# Fitting an antibody to a patch of rings and charges

How does a binder cover oily side chains when charged ones sit right beside them? This site on a DUF503 domain-containing protein from Thermotogota mixes tyrosine, phenylalanine and leucine with lysine, aspartate and glutamate, mostly on helices. Burying nonpolar surface is generally favorable, but taking water away from a charge has a cost.

Target sequence: MNIGVVNLRVRLFGVRSLKEKRGILRRLMNDLRKKYNISISEVGAHDSKNFFEIGIAMVNTDKAFIEKVFDAIIDYLELYPGMEVEEAEREVW

Starting antibody Fv: VH: QVQLVQSGAEVKKPGASVKVSCKAFGYTFTSHAIHWVRQAPGQGLEWVGWINTDNGKTNYAQKFQGRVTMTRDTSISTAYMELSRLRSDDTAVYYCARLQHDELALDIWGQGTMVTVSS VL: DIQMTQSPSSVSASVGDRVTIACRASESVLADLNWYQQRPGKAPQLLIYAASSLQSGVPSRFSGSGSGTDFTLTINSLQPEDFATYYCQQALSSPSTFGGGTKLEIK

Here is the predicted structure of the unmutated complex.
Amino acid sequence: MNIGVVNLRVRLFGVRSLKEKRGILRRLMNDLRKKYNISISEVGAHDSKNFFEIGIAMVNTDKAFIEKVFDAIIDYLELYPGMEVEEAEREVW
Amino acid sequence: QVQLVQSGAEVKKPGASVKVSCKAFGYTFTSHAIHWVRQAPGQGLEWVGWINTDNGKTNYAQKFQGRVTMTRDTSISTAYMELSRLRSDDTAVYYCARLQHDELALDIWGQGTMVTVSS
Amino acid sequence: DIQMTQSPSSVSASVGDRVTIACRASESVLADLNWYQQRPGKAPQLLIYAASSLQSGVPSRFSGSGSGTDFTLTINSLQPEDFATYYCQQALSSPSTFGGGTKLEIK
């Protein structure tokens, strides 16, 4: 059994309030959870309208598959309008 | 109506470059990434890459890295793909397609641009 | 890269028939599998996304199923306008890859 975690810091553009950010983030986390079958939570930058930080965890029998899913999530975010992934820190064991 | 309209067919010699345009109508251009997909005559579909139309970030298939450049001009809702150092096996129809982000699917396609590379 | 294998490469069928097309991924793509229809001389059109979700405006005779590595597109009650080439596409991993296509010919 392998466990993967990734912490992502994401910059938001064009967000005017914390309420707007929280709506975007809630929808995003629900979409990612459903699409990739992962555990996900906001883990930092809670009081910033310009950033969010999410932690993601996954288990699988194949390390390479975990890495592929994390790469797919980063691409998903990079394709999302008004977002830029600034930092990604991962471990798979 | 939502559509993508591409530039016309091109005939090029080996070693030249081609720049294909893809103009968006009927939706907010910066709300959807554009993917480029090509199809050689009688062949299947091959992914070339994508561009995030909002911030201009790109991702290219490895086989095109160093030869392809994707750009956009948000003031005229237009994406571009430029392919350099053309070879005869680059002869294909080049499609732009809009990403429906939530589904990760290409829901609107341009009509295609035939690029013929011959000596 | 994830390789997508379609079978059969071609099929002949009659109007009213049920046709099934298979797509196999070399490794799991979860449910990130799309189906496209390409009529002769035309651009592809999205039929199915997320393995089984029908795109708006697509007739209900089309359906998709599967997850992981094995996927199926089914056309019930084949119509003359359904003669085309069908492609699957995995959207999980970069580079996104397509199956080789299945050409459907109407007898």

All structures and binding effects described here are computed, and nothing has been measured. The prefixes H: and L: mark the antibody's heavy and light chains, and unprefixed residues belong to the target. Numbering is sequential along each chain. In each trial, a script mutates the best design so far, called the incumbent.

## Trial 1: H:H101Q

H:H101Q leaves predicted affinity about the same. The CDR-H3 histidine hydrogen-bonds to the backbone of Tyr76 and rests against Tyr76, Leu79 and Tyr80. Glutamine reproduces all of this, suggesting that the ring itself is dispensable. The starting design remains the incumbent.

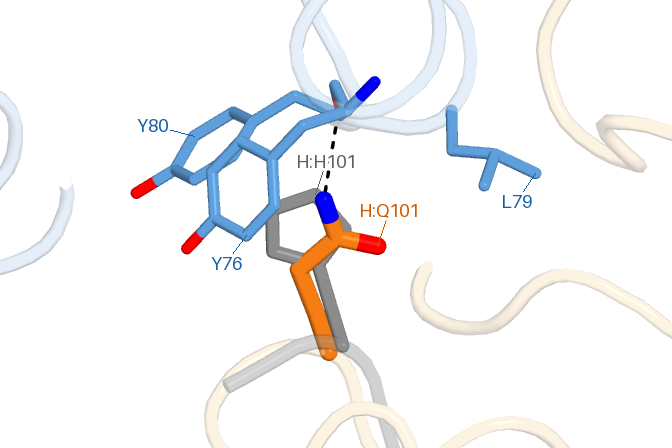
H:H101Q, with the old side chain in gray, the new one in orange, and target residues Tyr76, Leu79 and Tyr80 in blue. Throughout, dashed lines are the polar contacts of just the one model drawn; the text counts only contacts that most of the models share.

## Trial 2: H:W50Q

With H:W50Q, the design scores far below the incumbent. The CDR-H2 tryptophan lies against Leu79, a natural pairing of nonpolar groups. Losing that cover may matter, but the calculation cannot place the glutamine variant reliably, so there are no new contacts to explain the drop. Tryptophan stays.

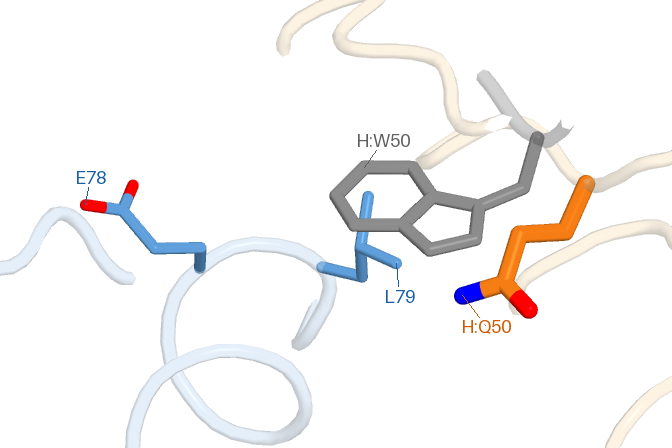
H:W50Q beside target residues Glu78 and Leu79.

## Trial 3: H chain unchanged, L:L30V and L:S93T

Together, L:L30V and L:S93T score level with the incumbent and are not kept. Valine preserves leucine's contacts with Tyr36 and Phe65 from CDR-L1, while threonine in CDR-L3 meets Lys68 as serine does. Nearby, L:Asp32 gains a hydrogen bond to Tyr36. Both mutations are conservative, though testing them together could hide opposing effects.

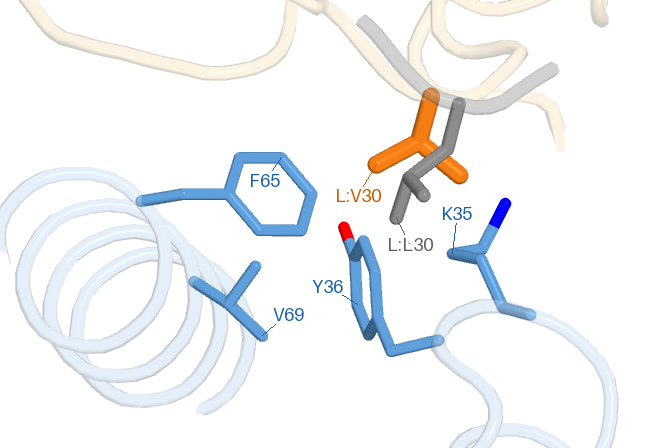
L:L30V with target residues Lys35, Tyr36, Phe65 and Val69.

## Trial 4: L:D32Y

L:D32Y is expected to reduce affinity. The CDR-L1 aspartate forms a salt bridge with Lys35, whereas tyrosine leans on that lysine and hydrogen-bonds to its backbone. These particular contacts apparently do not repay the lost charge pairing, and the mutation is dropped.

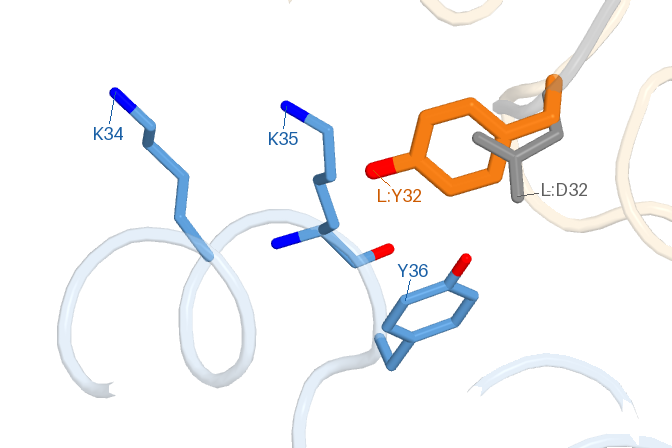
L:D32Y near target residues Lys34, Lys35 and Tyr36.

## Trial 5: L:D32E and L:S94R

The calculation favors the combination of L:D32E and L:S94R. Glutamate, one carbon longer than aspartate, keeps the salt bridge to Lys35 and also lies against it. In CDR-L3, serine only grazes Asp75, but arginine reaches it for close contact and a salt bridge.

Longer side chains of complementary charge plausibly suit both spots, although this trial cannot divide the credit. Both mutations enter the incumbent.

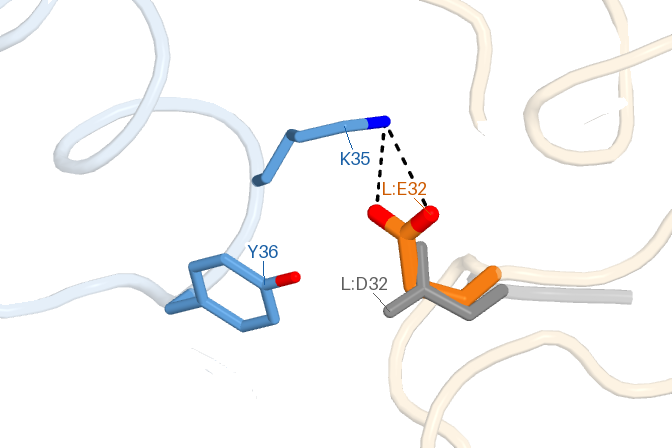
L:D32E alongside target residues Lys35 and Tyr36.

## Trial 6: H:W50N

H:W50N makes no appreciable difference to predicted affinity. Asparagine, though much smaller than tryptophan, still touches Leu79. The backbone of H:Asp102 gains a hydrogen bond to Lys35, while H:Leu99 leaves Leu79, L:Arg94 loses its packing against Asp75, and H:His101 gives up a hydrogen bond that it makes to the Tyr80 backbone in the incumbent.

A large ring therefore seems unnecessary here, but the contacts do not reveal why asparagine is tolerated when glutamine is not. The incumbent is unchanged.

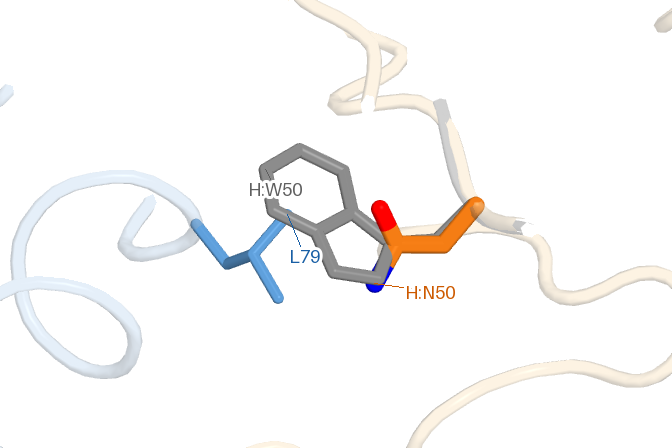
H:W50N next to target residue Leu79.

## Trial 7: H:D54Q

The H:D54Q variant roughly ties with the incumbent. Aspartate and glutamine both hydrogen-bond from CDR-H2 to the backbone of Gly82, in a target loop. The position appears to accept a polar group whether or not it is charged. Aspartate is retained.

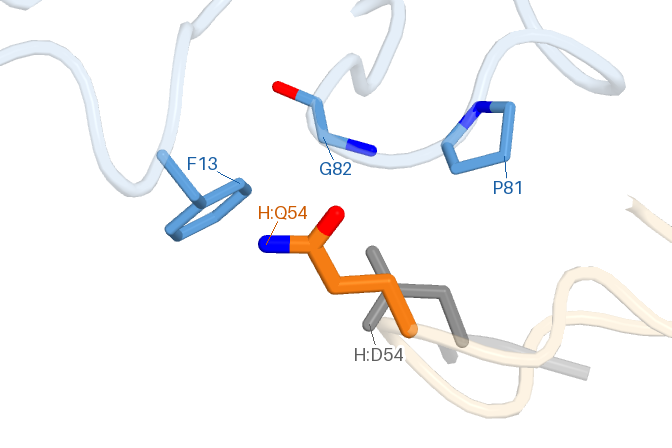
H:D54Q with target residues Phe13, Pro81 and Gly82.

## Trial 8: H:H101Y and L:R94I

Pairing H:H101Y with L:R94I is disfavored by the calculation. Tyrosine keeps histidine's contacts with Leu79 and Tyr80, but loses the packing against Tyr76 and the hydrogen bonds to the Tyr76 and Tyr80 backbones. Isoleucine touches Asp75 without being able to pair with its charge.

The salt bridge from L:Glu32 to Lys35 also disappears. New contacts from H:Asp102 to Lys35, and from L:Ile2 and L:Ser28 to Lys68, seem not to compensate. Neither mutation can be blamed alone, and neither is kept.

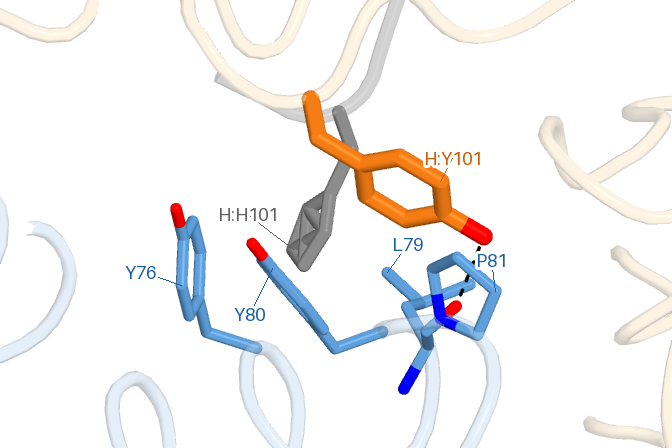
H:H101Y among target residues Tyr76, Leu79, Tyr80 and Pro81.

## Trial 9: L:L30G

L:L30G is expected to reduce affinity sharply. Leucine sits against the rings of Tyr36 and Phe65, while glycine, with no side chain, scarcely reaches Phe65. Among other shifts, L:Leu92 moves from Tyr36 to Phe65 and L:Glu32 picks up Tyr36. The likely problem is that these neighbors cannot replace leucine's nonpolar bulk, and the incumbent stands.

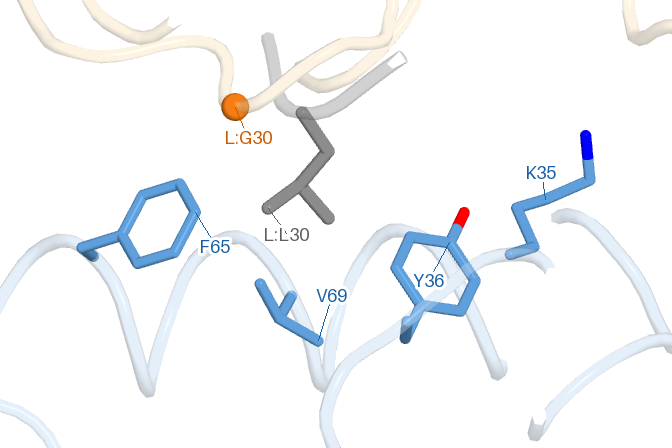
L:L30G facing target residues Lys35, Tyr36, Phe65 and Val69.

## Trial 10: L:E32R and L:S93G

Combining L:E32R and L:S93G leaves the design scoring about where it was. Arginine still lies along Lys35, but puts a like charge where there was a salt bridge. Glycine gives up most of serine's contact with Lys68. The H:Asp102 backbone gains its hydrogen bond to Lys35, and H:His101 loses its bond to Tyr80.

Tolerance of a charge reversal hints that the salt bridge at this spot is not essential, though the second mutation clouds the comparison. Neither is carried forward.

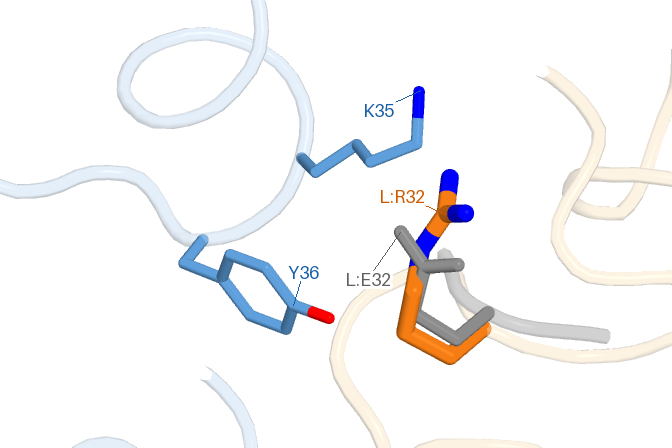
L:E32R beside target residues Lys35 and Tyr36.

## Trial 11: L:E32L

L:E32L scores above the incumbent and is adopted. Leucine forfeits glutamate's salt bridge, keeps the packing against Lys35 and adds Tyr36. The H:Asp102 backbone again bonds to Lys35, while H:His101 loses contact with Tyr76 and its hydrogen bonds to the target backbone.

Lysine carries its charge at the end of a hydrocarbon stem, and that stem and the neighboring ring may together form a nonpolar surface. Leucine plausibly fits it better than the tyrosine and arginine tried here, which meet Lys35 without packing against Tyr36.

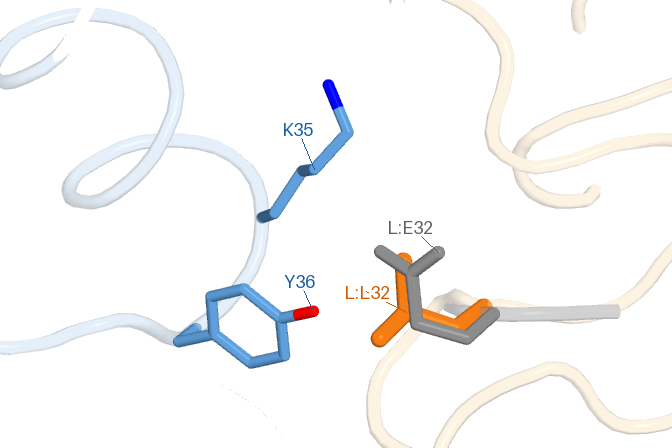
L:E32L with target residues Lys35 and Tyr36.

## Trial 12: L:L30V

On its own, L:L30V scores below the incumbent. The shorter valine holds on to Phe65 but loses Tyr36, while L:Leu92 gains contact with Ala72. In trial 3, with different neighbors, valine reaches both rings at no net cost. Spanning Tyr36 and Phe65 thus looks like this position's job, and leucine stays.

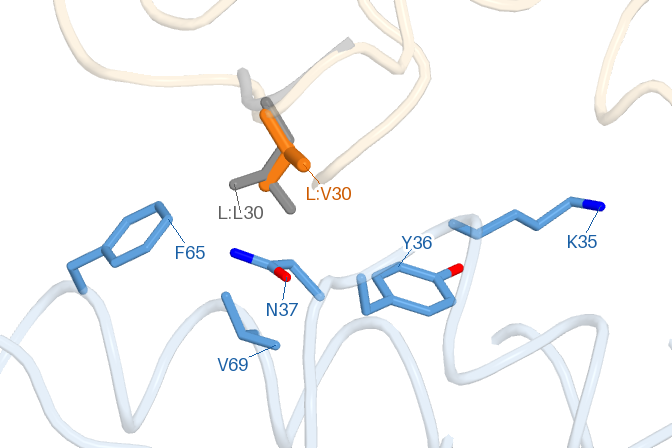
L:L30V near target residues Tyr36, Asn37, Phe65 and Val69.

## Trial 13: L:S93W

The calculation strongly disfavors L:S93W. Tryptophan keeps serine's contact with Lys68 and adds Phe65. The heavy chain also gains contacts with Leu79, Tyr80 and Pro81, while L:Arg94 loses its packing against Asp75.

These changes do not readily explain so large a drop. The bulky ring may crowd a spot where serine, threonine and glycine all appear to fit. Serine is retained.

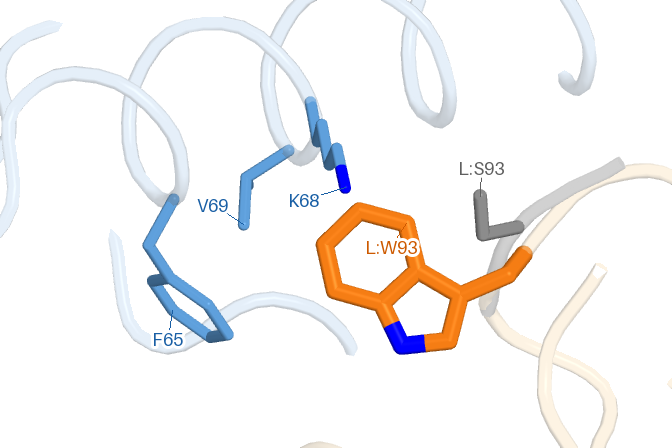
L:S93W alongside target residues Phe65, Lys68 and Val69.

## Trial 14: H:W50N

Applied to the present incumbent, H:W50N is expected to enhance affinity. Asparagine takes over tryptophan's contact with Leu79, H:His101 settles against Tyr80, and L:Arg94 loses packing against Asp75 but keeps the salt bridge.

The same mutation is neutral in trial 6, and the only sequence difference between those backgrounds is L:E32L. Its value therefore seems to depend on the light chain, perhaps through a small shift in how the antibody sits. H:Asn50 joins the incumbent.

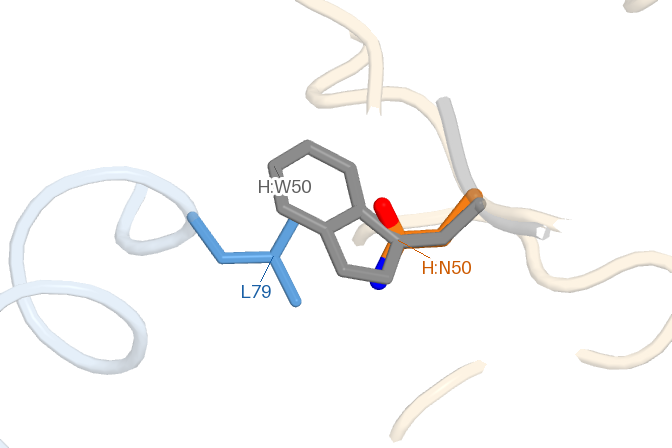
H:W50N beside target residue Leu79.

## Trial 15: H:T30Q

Predicted affinity is essentially unchanged by H:T30Q. In CDR-H1, threonine and glutamine alike only brush Pro81, so the position is probably too peripheral for this swap to matter. Threonine stays.

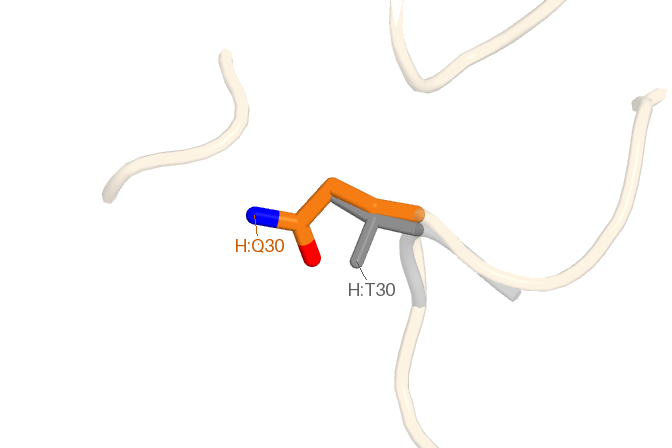
H:T30Q, with no target residue near enough to be drawn.

## The final design

The best design overall comes from trial 14: VH: QVQLVQSGAEVKKPGASVKVSCKAFGYTFTSHAIHWVRQAPGQGLEWVGNINTDNGKTNYAQKFQGRVTMTRDTSISTAYMELSRLRSDDTAVYYCARLQHDELALDIWGQGTMVTVSS VL: DIQMTQSPSSVSASVGDRVTIACRASESVLALLNWYQQRPGKAPQLLIYAASSLQSGVPSRFSGSGSGTDFTLTINSLQPEDFATYYCQQALSRPSTFGGGTKLEIK

It carries H:W50N, L:D32L and L:S94R relative to the starting antibody, and scores far above it. Its interface is predicted with confidence.

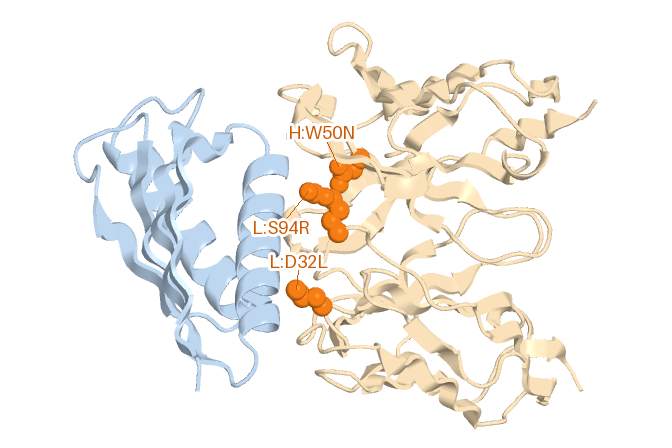
The final complex, with the target in pale blue, the antibody in pale orange, and the side chains changed from the start as orange spheres.

## What this target wants from a binder

The predictions favor medium-sized aliphatic side chains over Lys35, Tyr36 and Phe65. L:Leu30 spans the rings and L:Leu32 covers Lys35 and Tyr36, supported by L:Leu92 on Tyr36 and H:Leu104 on Lys35 and Tyr76. Elsewhere the favored design pairs charges, L:Glu27 with Lys68 and L:Arg94 with Asp75, although neither pairing is tested alone.

Along the stretch from Glu78 to Gly82, the modelled interface relies on polar side chains that also pack. H:Asn52 and H:Asp54 hydrogen-bond to the target backbone, and H:His101 rests on Leu79 and Tyr80. Against Leu79, H:Asn50 is preferred to tryptophan once L:Leu32 is present.

The predictions argue against shortening L:Leu30 until it loses Tyr36, placing a large aromatic at L:32 or L:93, putting glutamine at H:50, and combining H:H101Y with L:R94I. Above all, they favor side chains sized to cover the patch around Tyr36, with a small residue kept at L:93 beside Lys68.